The target was subunit 11 of the Mediator of RNA polymerase II transcription, from Bilateria: MASSSAVERLQALESIEKEIAAVLQNAGLAVQELCKDKPNERQLDRHTGQFLKSLQDVESGLSQEINYLTQVATGQPHEGSSYSAQKETQMALHRVEHAKKRLADLNTVCTQGPQQ

The starting design was a minibinder of 68 residues: MSDKEEIIDFLKDETVSLLDGLVLQAEKIFELKKSNSPESKKELKKALKEDEKALDKLEKAIKEAAKS

The site was a helical surface, largely hydrophobic, that included the target's Leu10, Leu13, Ile20, Leu24, Val31, Phe51, Leu62 and Leu106, with acidic and basic side chains among them. The binder laid two helices against it. Every structure and binding effect described here was computed, and none was measured. Each mutant was made from the best design so far, called the template, and compared with it.

The first mutant combined Lys63His and Ala65Asp in the binder's second helix. Lys63 had no persistent contact with the target, while Ala65 rested against the target's Leu10. Applied to the template, the pair was predicted to disfavor binding strongly. His63 only grazed the target's Glu14, and Asp65 lost touch with Leu10. A carboxylate is a poor neighbor for leucine, which may explain the loss, although the two mutations were not tested separately.

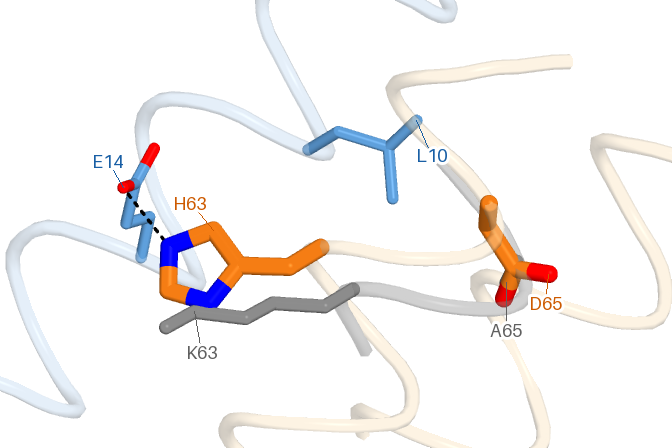
Ala65Asp and Lys63His near the target's Leu10 and Glu14, with old side chains in gray, new ones in orange and target residues in blue. Only one of the repeated predictions is pictured each time, with dashes for its possible hydrogen bonds; some don't hold up in repeat predictions, and the text doesn't count them.

Leu19Ile altered a first-helix residue that lay among the target's Glu59, Leu62, Val96 and Ala99. The mutation severely compromised predicted affinity. Ile19 touched Val58 and Leu62 but no longer reached Glu59, Val96 or Ala99. The binder's Leu22 also parted from the target's Ile20, and its Glu27 from the target's Leu106. Isoleucine is as hydrophobic as leucine but branches closer to the backbone, so this position probably selected for shape.

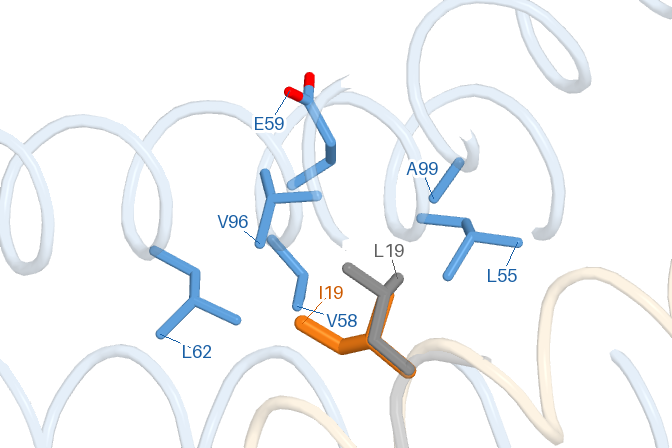
Leu19Ile among the target's Val58, Glu59, Leu62, Val96 and Ala99.

Glu27Ala was paired with Lys63Met. The binder's Glu27 formed a salt bridge with the target's Arg102 and leaned on Leu106, whereas Lys63 had no regular partner. With the template as the baseline, the pair lowered computed affinity sharply. Ala27 made only glancing contact with Leu106, Met63 found no partner, and the binder's Leu48 lost the target's Val31. Removal of the salt bridge was the likeliest cause, though a contribution from Met63 could not be excluded.

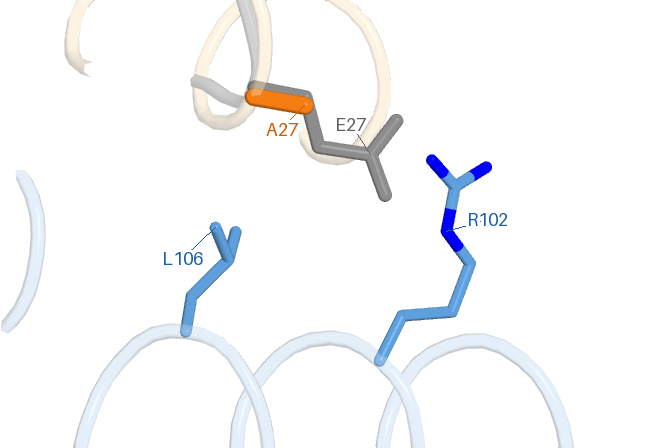
Glu27Ala beside the target's Arg102 and Leu106.

Glu6Phe replaced a first-helix residue that did not consistently touch the target. The binder bearing it was predicted to engage the target about as tightly as the template did. Phe6 likewise stayed out of the interface, and a new contact between the binder's Lys33 and the target's Leu34 brought no evident benefit. An aromatic ring presumably had little to offer where there was no surface to cover.

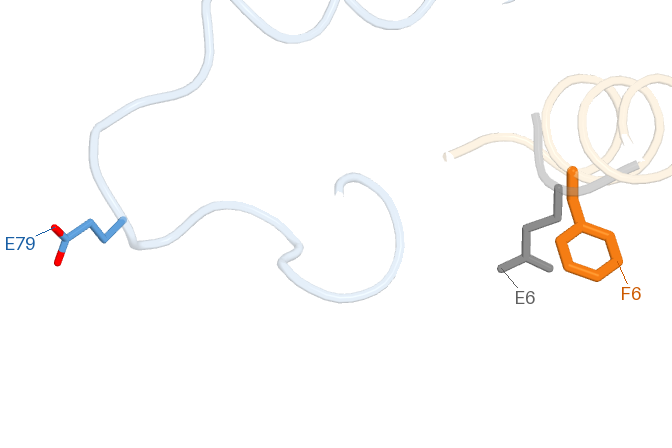
Glu6Phe shown with the target's Glu79.

The next mutant joined Glu6Val, at that same noncontacting position, to Thr15Asn, whose threonine lay against the target's Leu62. Together they disfavored binding in the model, and the template was retained. Val6 remained free of the target, while Asn15 kept Leu62 and added a hydrogen bond to Glu17. However, the binder's Val23 lost the target's Ala99, and the binder's Glu59 lost its packing against Glu17. Since position 6 had tolerated phenylalanine, asparagine was the more plausible cause: a new hydrogen bond need not repay the cost of burying a polar amide.

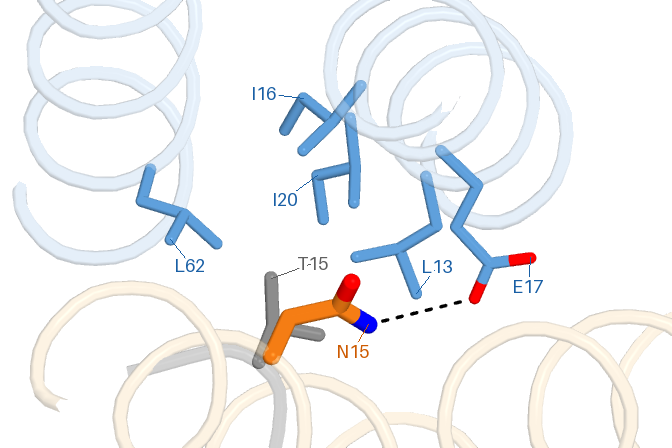
Thr15Asn near the target's Leu13, Glu17, Ile20 and Leu62.

Ile29Thr and Lys45Asn changed a residue in each helix. The binder's Ile29 sat against the target's Ala27 and Phe51, and its Lys45 lay along Val31. The mutations greatly compromised modelled affinity. Thr29 made no lasting contact, and Asn45 scarcely reached Val31. Both replacements were shorter and offered less hydrocarbon, so either could have left this nonpolar patch poorly covered.

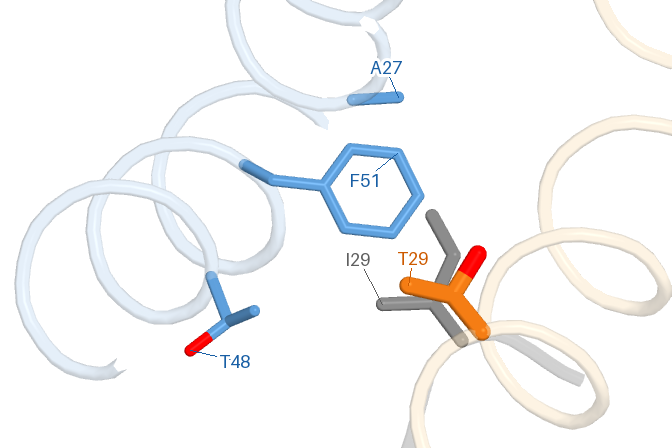
Ile29Thr beside the target's Ala27, Thr48 and Phe51.

Phe30Met was combined with Leu48Tyr. The binder's Phe30 nestled among the target's Thr48, Leu52, Leu106 and Cys110, and its Leu48 touched Ala27 and Val31. Relative to the template, the pair lowered predicted affinity by a wide margin. Met30 kept the neighbors of the phenylalanine, but Tyr48 lay against Leu24 and Gly28 instead of the leucine's partners. The binder's Lys45 lost Val31, while its Leu58 gained the target's Glu17. The bulky tyrosine may have displaced the second helix, or methionine may have filled its pocket less well than a ring.

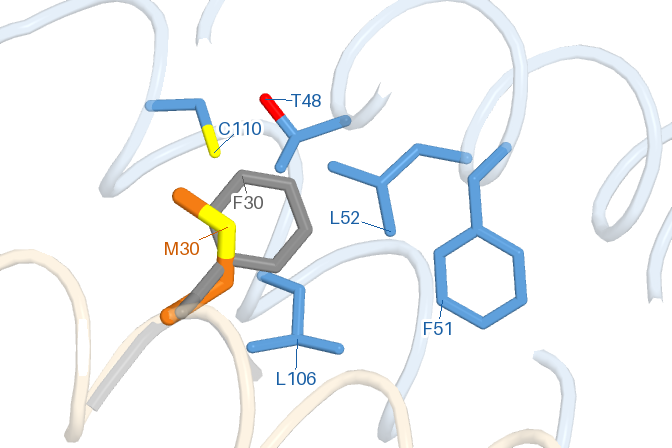
Phe30Met among the target's Thr48, Phe51, Leu52, Leu106 and Cys110.

Val23Tyr enlarged a first-helix residue that fitted against the target's Ala99, Arg102 and Leu103. The binder bearing it was expected to engage the target far less tightly than the template did. The model could not place this mutant reliably, so no new contacts could be assigned. A space suited to valine was probably too small for a phenol ring.

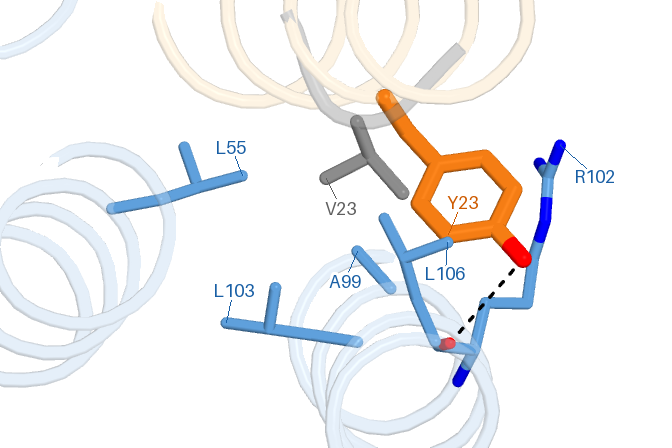
Val23Tyr near the target's Ala99, Arg102, Leu103 and Leu106.

Leu18Lys changed a first-helix residue in contact with the target's Ile20. Applied to the template, it strongly disfavored binding in the prediction. The position of the binder again became uncertain. Lysine would have put a charge where two aliphatic side chains had met, and the cost of stripping water from that charge was a plausible explanation.

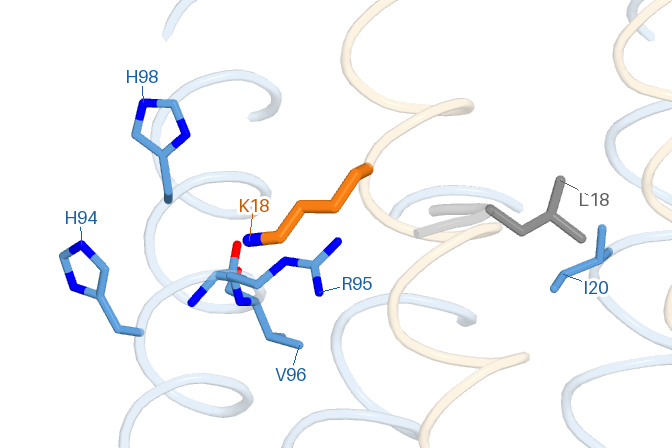
Leu18Lys, overlaid on the earlier design's pose, with the target's Ile20, His94, Arg95, Val96 and His98.

Ile8Thr and Phe30Pro lay near opposite ends of the first helix. Ile8 touched the target's Ala6, Arg9 and Leu10, and Phe30 occupied the pocket lined by Thr48, Leu52, Leu106 and Cys110. The pair badly compromised computed affinity. Thr8 touched Arg9 and Leu69, while Pro30 gave up Thr48 and Leu52 and lay against Leu106, Val109 and Cys110. The binder's Leu22 and Ile29 lost the target's Ile20 and Ala27, respectively, and its Asp9 approached the like-charged Glu88 of the target. Proline cannot donate a helical hydrogen bond and may have distorted the helix, but both mutations also removed hydrophobic bulk.

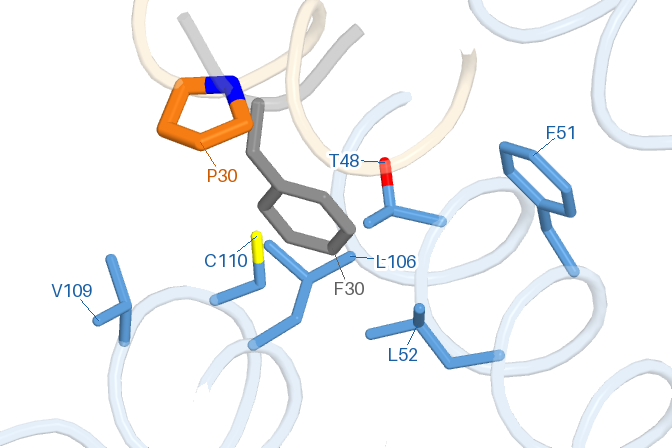
Phe30Pro with the target's Thr48, Leu52, Leu106, Val109 and Cys110.

Lys41Leu and Lys45Ile made the second helix more hydrophobic. The binder's Lys41 touched the target's Leu34 and Cys35 and donated a hydrogen bond to the Leu34 backbone, while its Lys45 touched Val31. Against the template baseline, predicted affinity fell steeply. Leu41 retained only Cys35, and although Ile45 kept Val31, the binder's Leu48 lost it. The missing hydrogen bond, which a leucine side chain cannot supply, may have mattered, but its effect was not isolated.

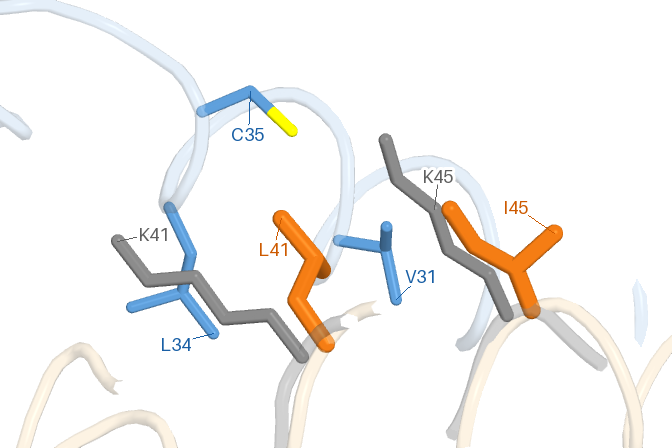
Lys41Leu and Lys45Ile beside the target's Val31, Leu34 and Cys35.

Phe30Leu was tried with Lys33Phe. The binder's Phe30 filled the pocket between the target's Leu52 and Leu106, and its Lys33 lay along Leu44 and formed a salt bridge with Asp45. The binder bearing both was predicted to engage the target much less tightly than the template did. No dependable arrangement of the complex emerged. Shrinking the pocket residue and removing a charge opposite an aspartate were both credible causes.

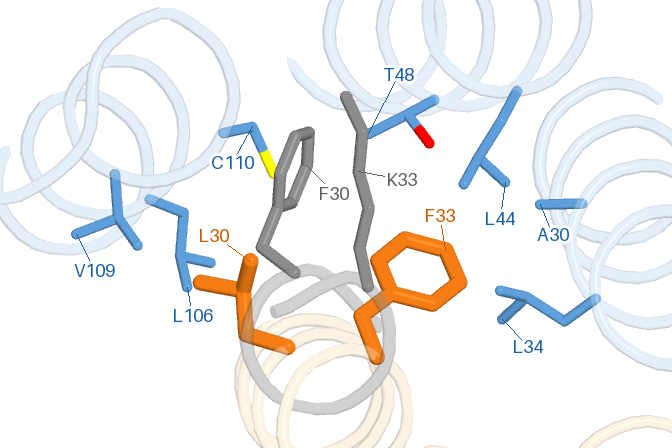
Lys33Phe and Phe30Leu near the target's Leu34, Leu44, Thr48, Leu106 and Cys110.

Lys34Met changed a first-helix residue with no stable partner on the target. Applied to the template, it was computed to disfavor binding. Met34 found no partner either, and the only new contact was a distant one between the binder's Leu11 and the target's Leu13. The contacts did not explain this result.

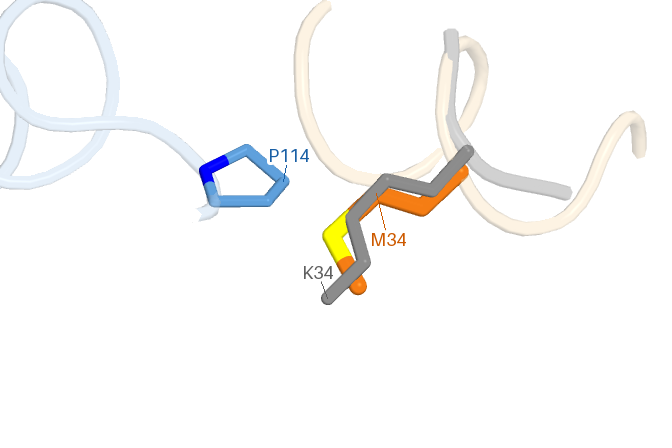
Lys34Met shown with the target's Pro114.

Lys33Arg kept the positive charge of the binder residue that touched the target's Leu44 and paired with Asp45. The mutation boosted predicted affinity, and this mutant became the template. Arg33 preserved both interactions, added a salt bridge to the target's Glu41 and reached its Leu34. The longer side chain and broad guanidinium group probably allowed it to span the neighboring carboxylates. The gain came even though the binder's Val23 lost the target's Ala99 and its Leu48 lost Val31.

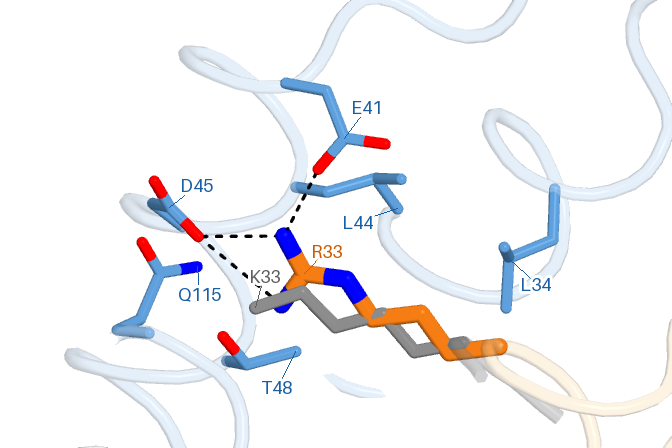
Lys33Arg among the target's Leu34, Glu41, Leu44 and Asp45.

Glu59Gln and Ile62Arg were introduced into the second helix of the new template. The binder's Glu59 lay against the target's Glu17, placing like charges together, and its Ile62 touched Leu13 and Glu14. With the template as the baseline, the pair raised computed affinity, and both mutations were carried forward alongside Arg33. Gln59 still touched Glu17 but carried no charge. Arg62 formed salt bridges with Glu14 and Glu17, while also lying against Leu10 and Leu13. Relief of repulsion and new charge pairing both suited this acidic patch, so neither mutation could be credited alone.

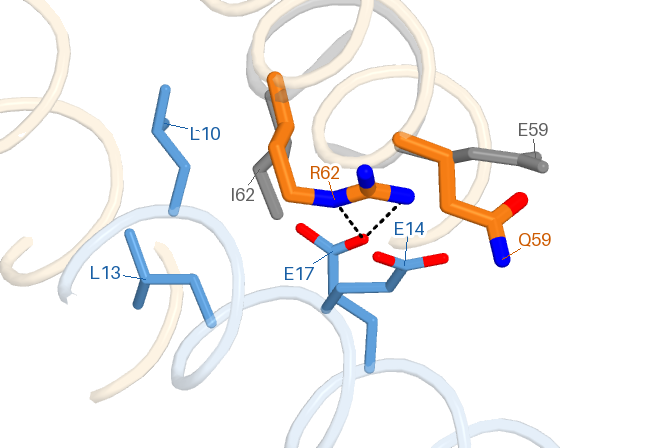
Ile62Arg and Glu59Gln with the target's Leu10, Leu13, Glu14 and Glu17.

Leu19Tyr returned to a binder residue that, in this template, touched the target's Val58, Glu59, Leu62 and Ala99. The binder bearing it was predicted to engage the target less tightly than the template did, and leucine was retained. Tyr19 kept those neighbors and added the target's Leu55 and Val96. The binder's Asp20 and Glu27 made new contacts with the target's Arg102, the former a salt bridge, and its Val23 exchanged Leu103 for Ala99. More contact evidently did not mean a better fit. As with isoleucine, the likely difficulty was a shape that matched the pocket less well than leucine.

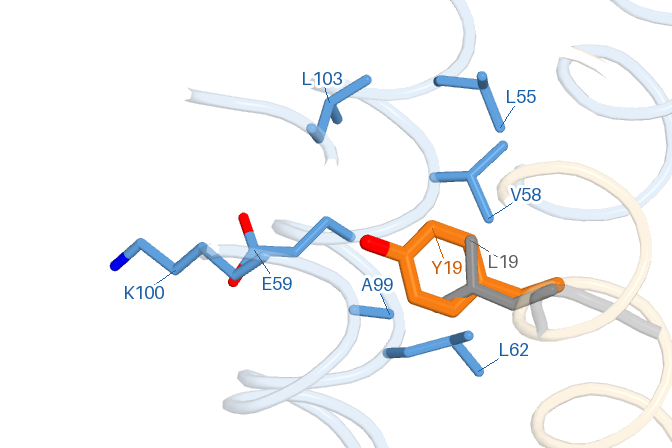
Leu19Tyr among the target's Leu55, Val58, Glu59, Leu62 and Ala99.

Leu55Phe enlarged a second-helix residue that covered the target's Glu17, Ile20, Ala21 and Leu24. It was essentially binding-neutral in the model, and the template stood. Phe55 covered the same residues, while the binder's Arg62 lost its contact with Leu10 and its salt bridge to Glu14. The surface apparently had room for a ring, but any benefit may have been offset by those losses.

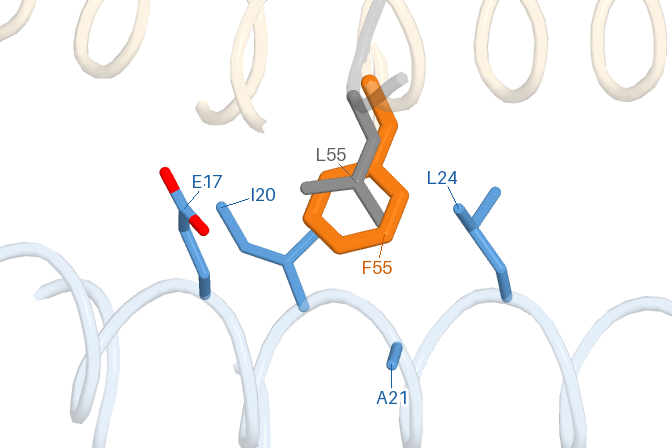
Leu55Phe against the target's Glu17, Ile20, Ala21 and Leu24.

Arg33Tyr replaced the binder's arginine that touched the target's Leu34 and Leu44 and formed salt bridges with Glu41 and Asp45. The mutation compromised predicted affinity. Tyr33 kept the leucine contacts but lost the salt bridges. Taken with the lysine and phenylalanine variants, this suggested that the position needed positive charge as well as packing.

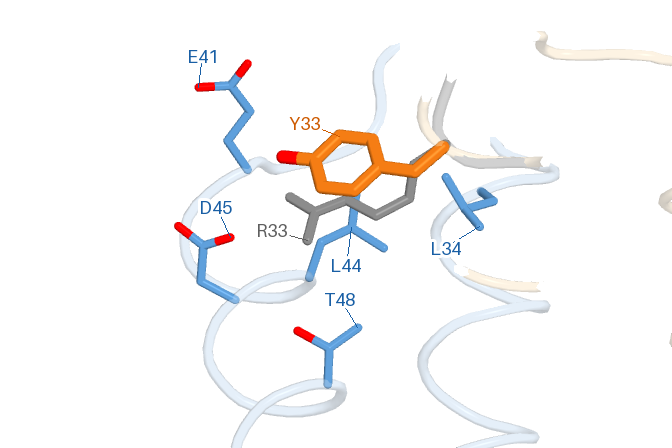
Arg33Tyr near the target's Leu34, Glu41, Leu44 and Asp45.

The best design carried Lys33Arg, Glu59Gln and Ile62Arg. It had a confidently modelled interface and was predicted to bind far better than the starting design.

Its sequence was: MSDKEEIIDFLKDETVSLLDGLVLQAEKIFELRKSNSPESKKELKKALKEDEKALDKLQKARKEAAKS

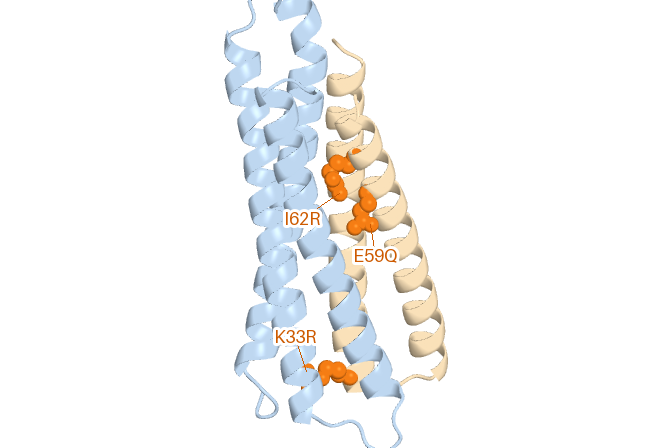
The final complex, with the target in pale blue, the binder in pale orange and the side chains that differ from the start as orange spheres.

The predictions favored a closely fitted hydrophobic center on the binder's first helix: leucine at position 18 against the target's Ile20, leucine at 19 beside its Leu62 and Ala99, and a small residue such as valine at 23 against its Leu103. They also supported keeping the binder's Ile8, Thr15, Glu27, Ile29, Phe30, Lys41, Lys45, Leu48 and Ala65, although these were changed only in double mutants. Binder position 55 accepted either leucine or phenylalanine.

Toward the ends of the interface, the predictions favored complementary charge. The binder did best with arginine at 33, facing the target's Glu41 and Asp45, and with arginine at 62 plus a neutral glutamine at 59, facing its Glu14 and Glu17. The changes to avoid, by the same predictions, were a charge at binder position 18, isoleucine or an aromatic ring at 19, a bulky residue at 23 and a neutral ring at 33. Polar replacements of hydrophobic contacts generally accompanied predicted losses, and added hydrophobicity outside the interface brought no predicted gain.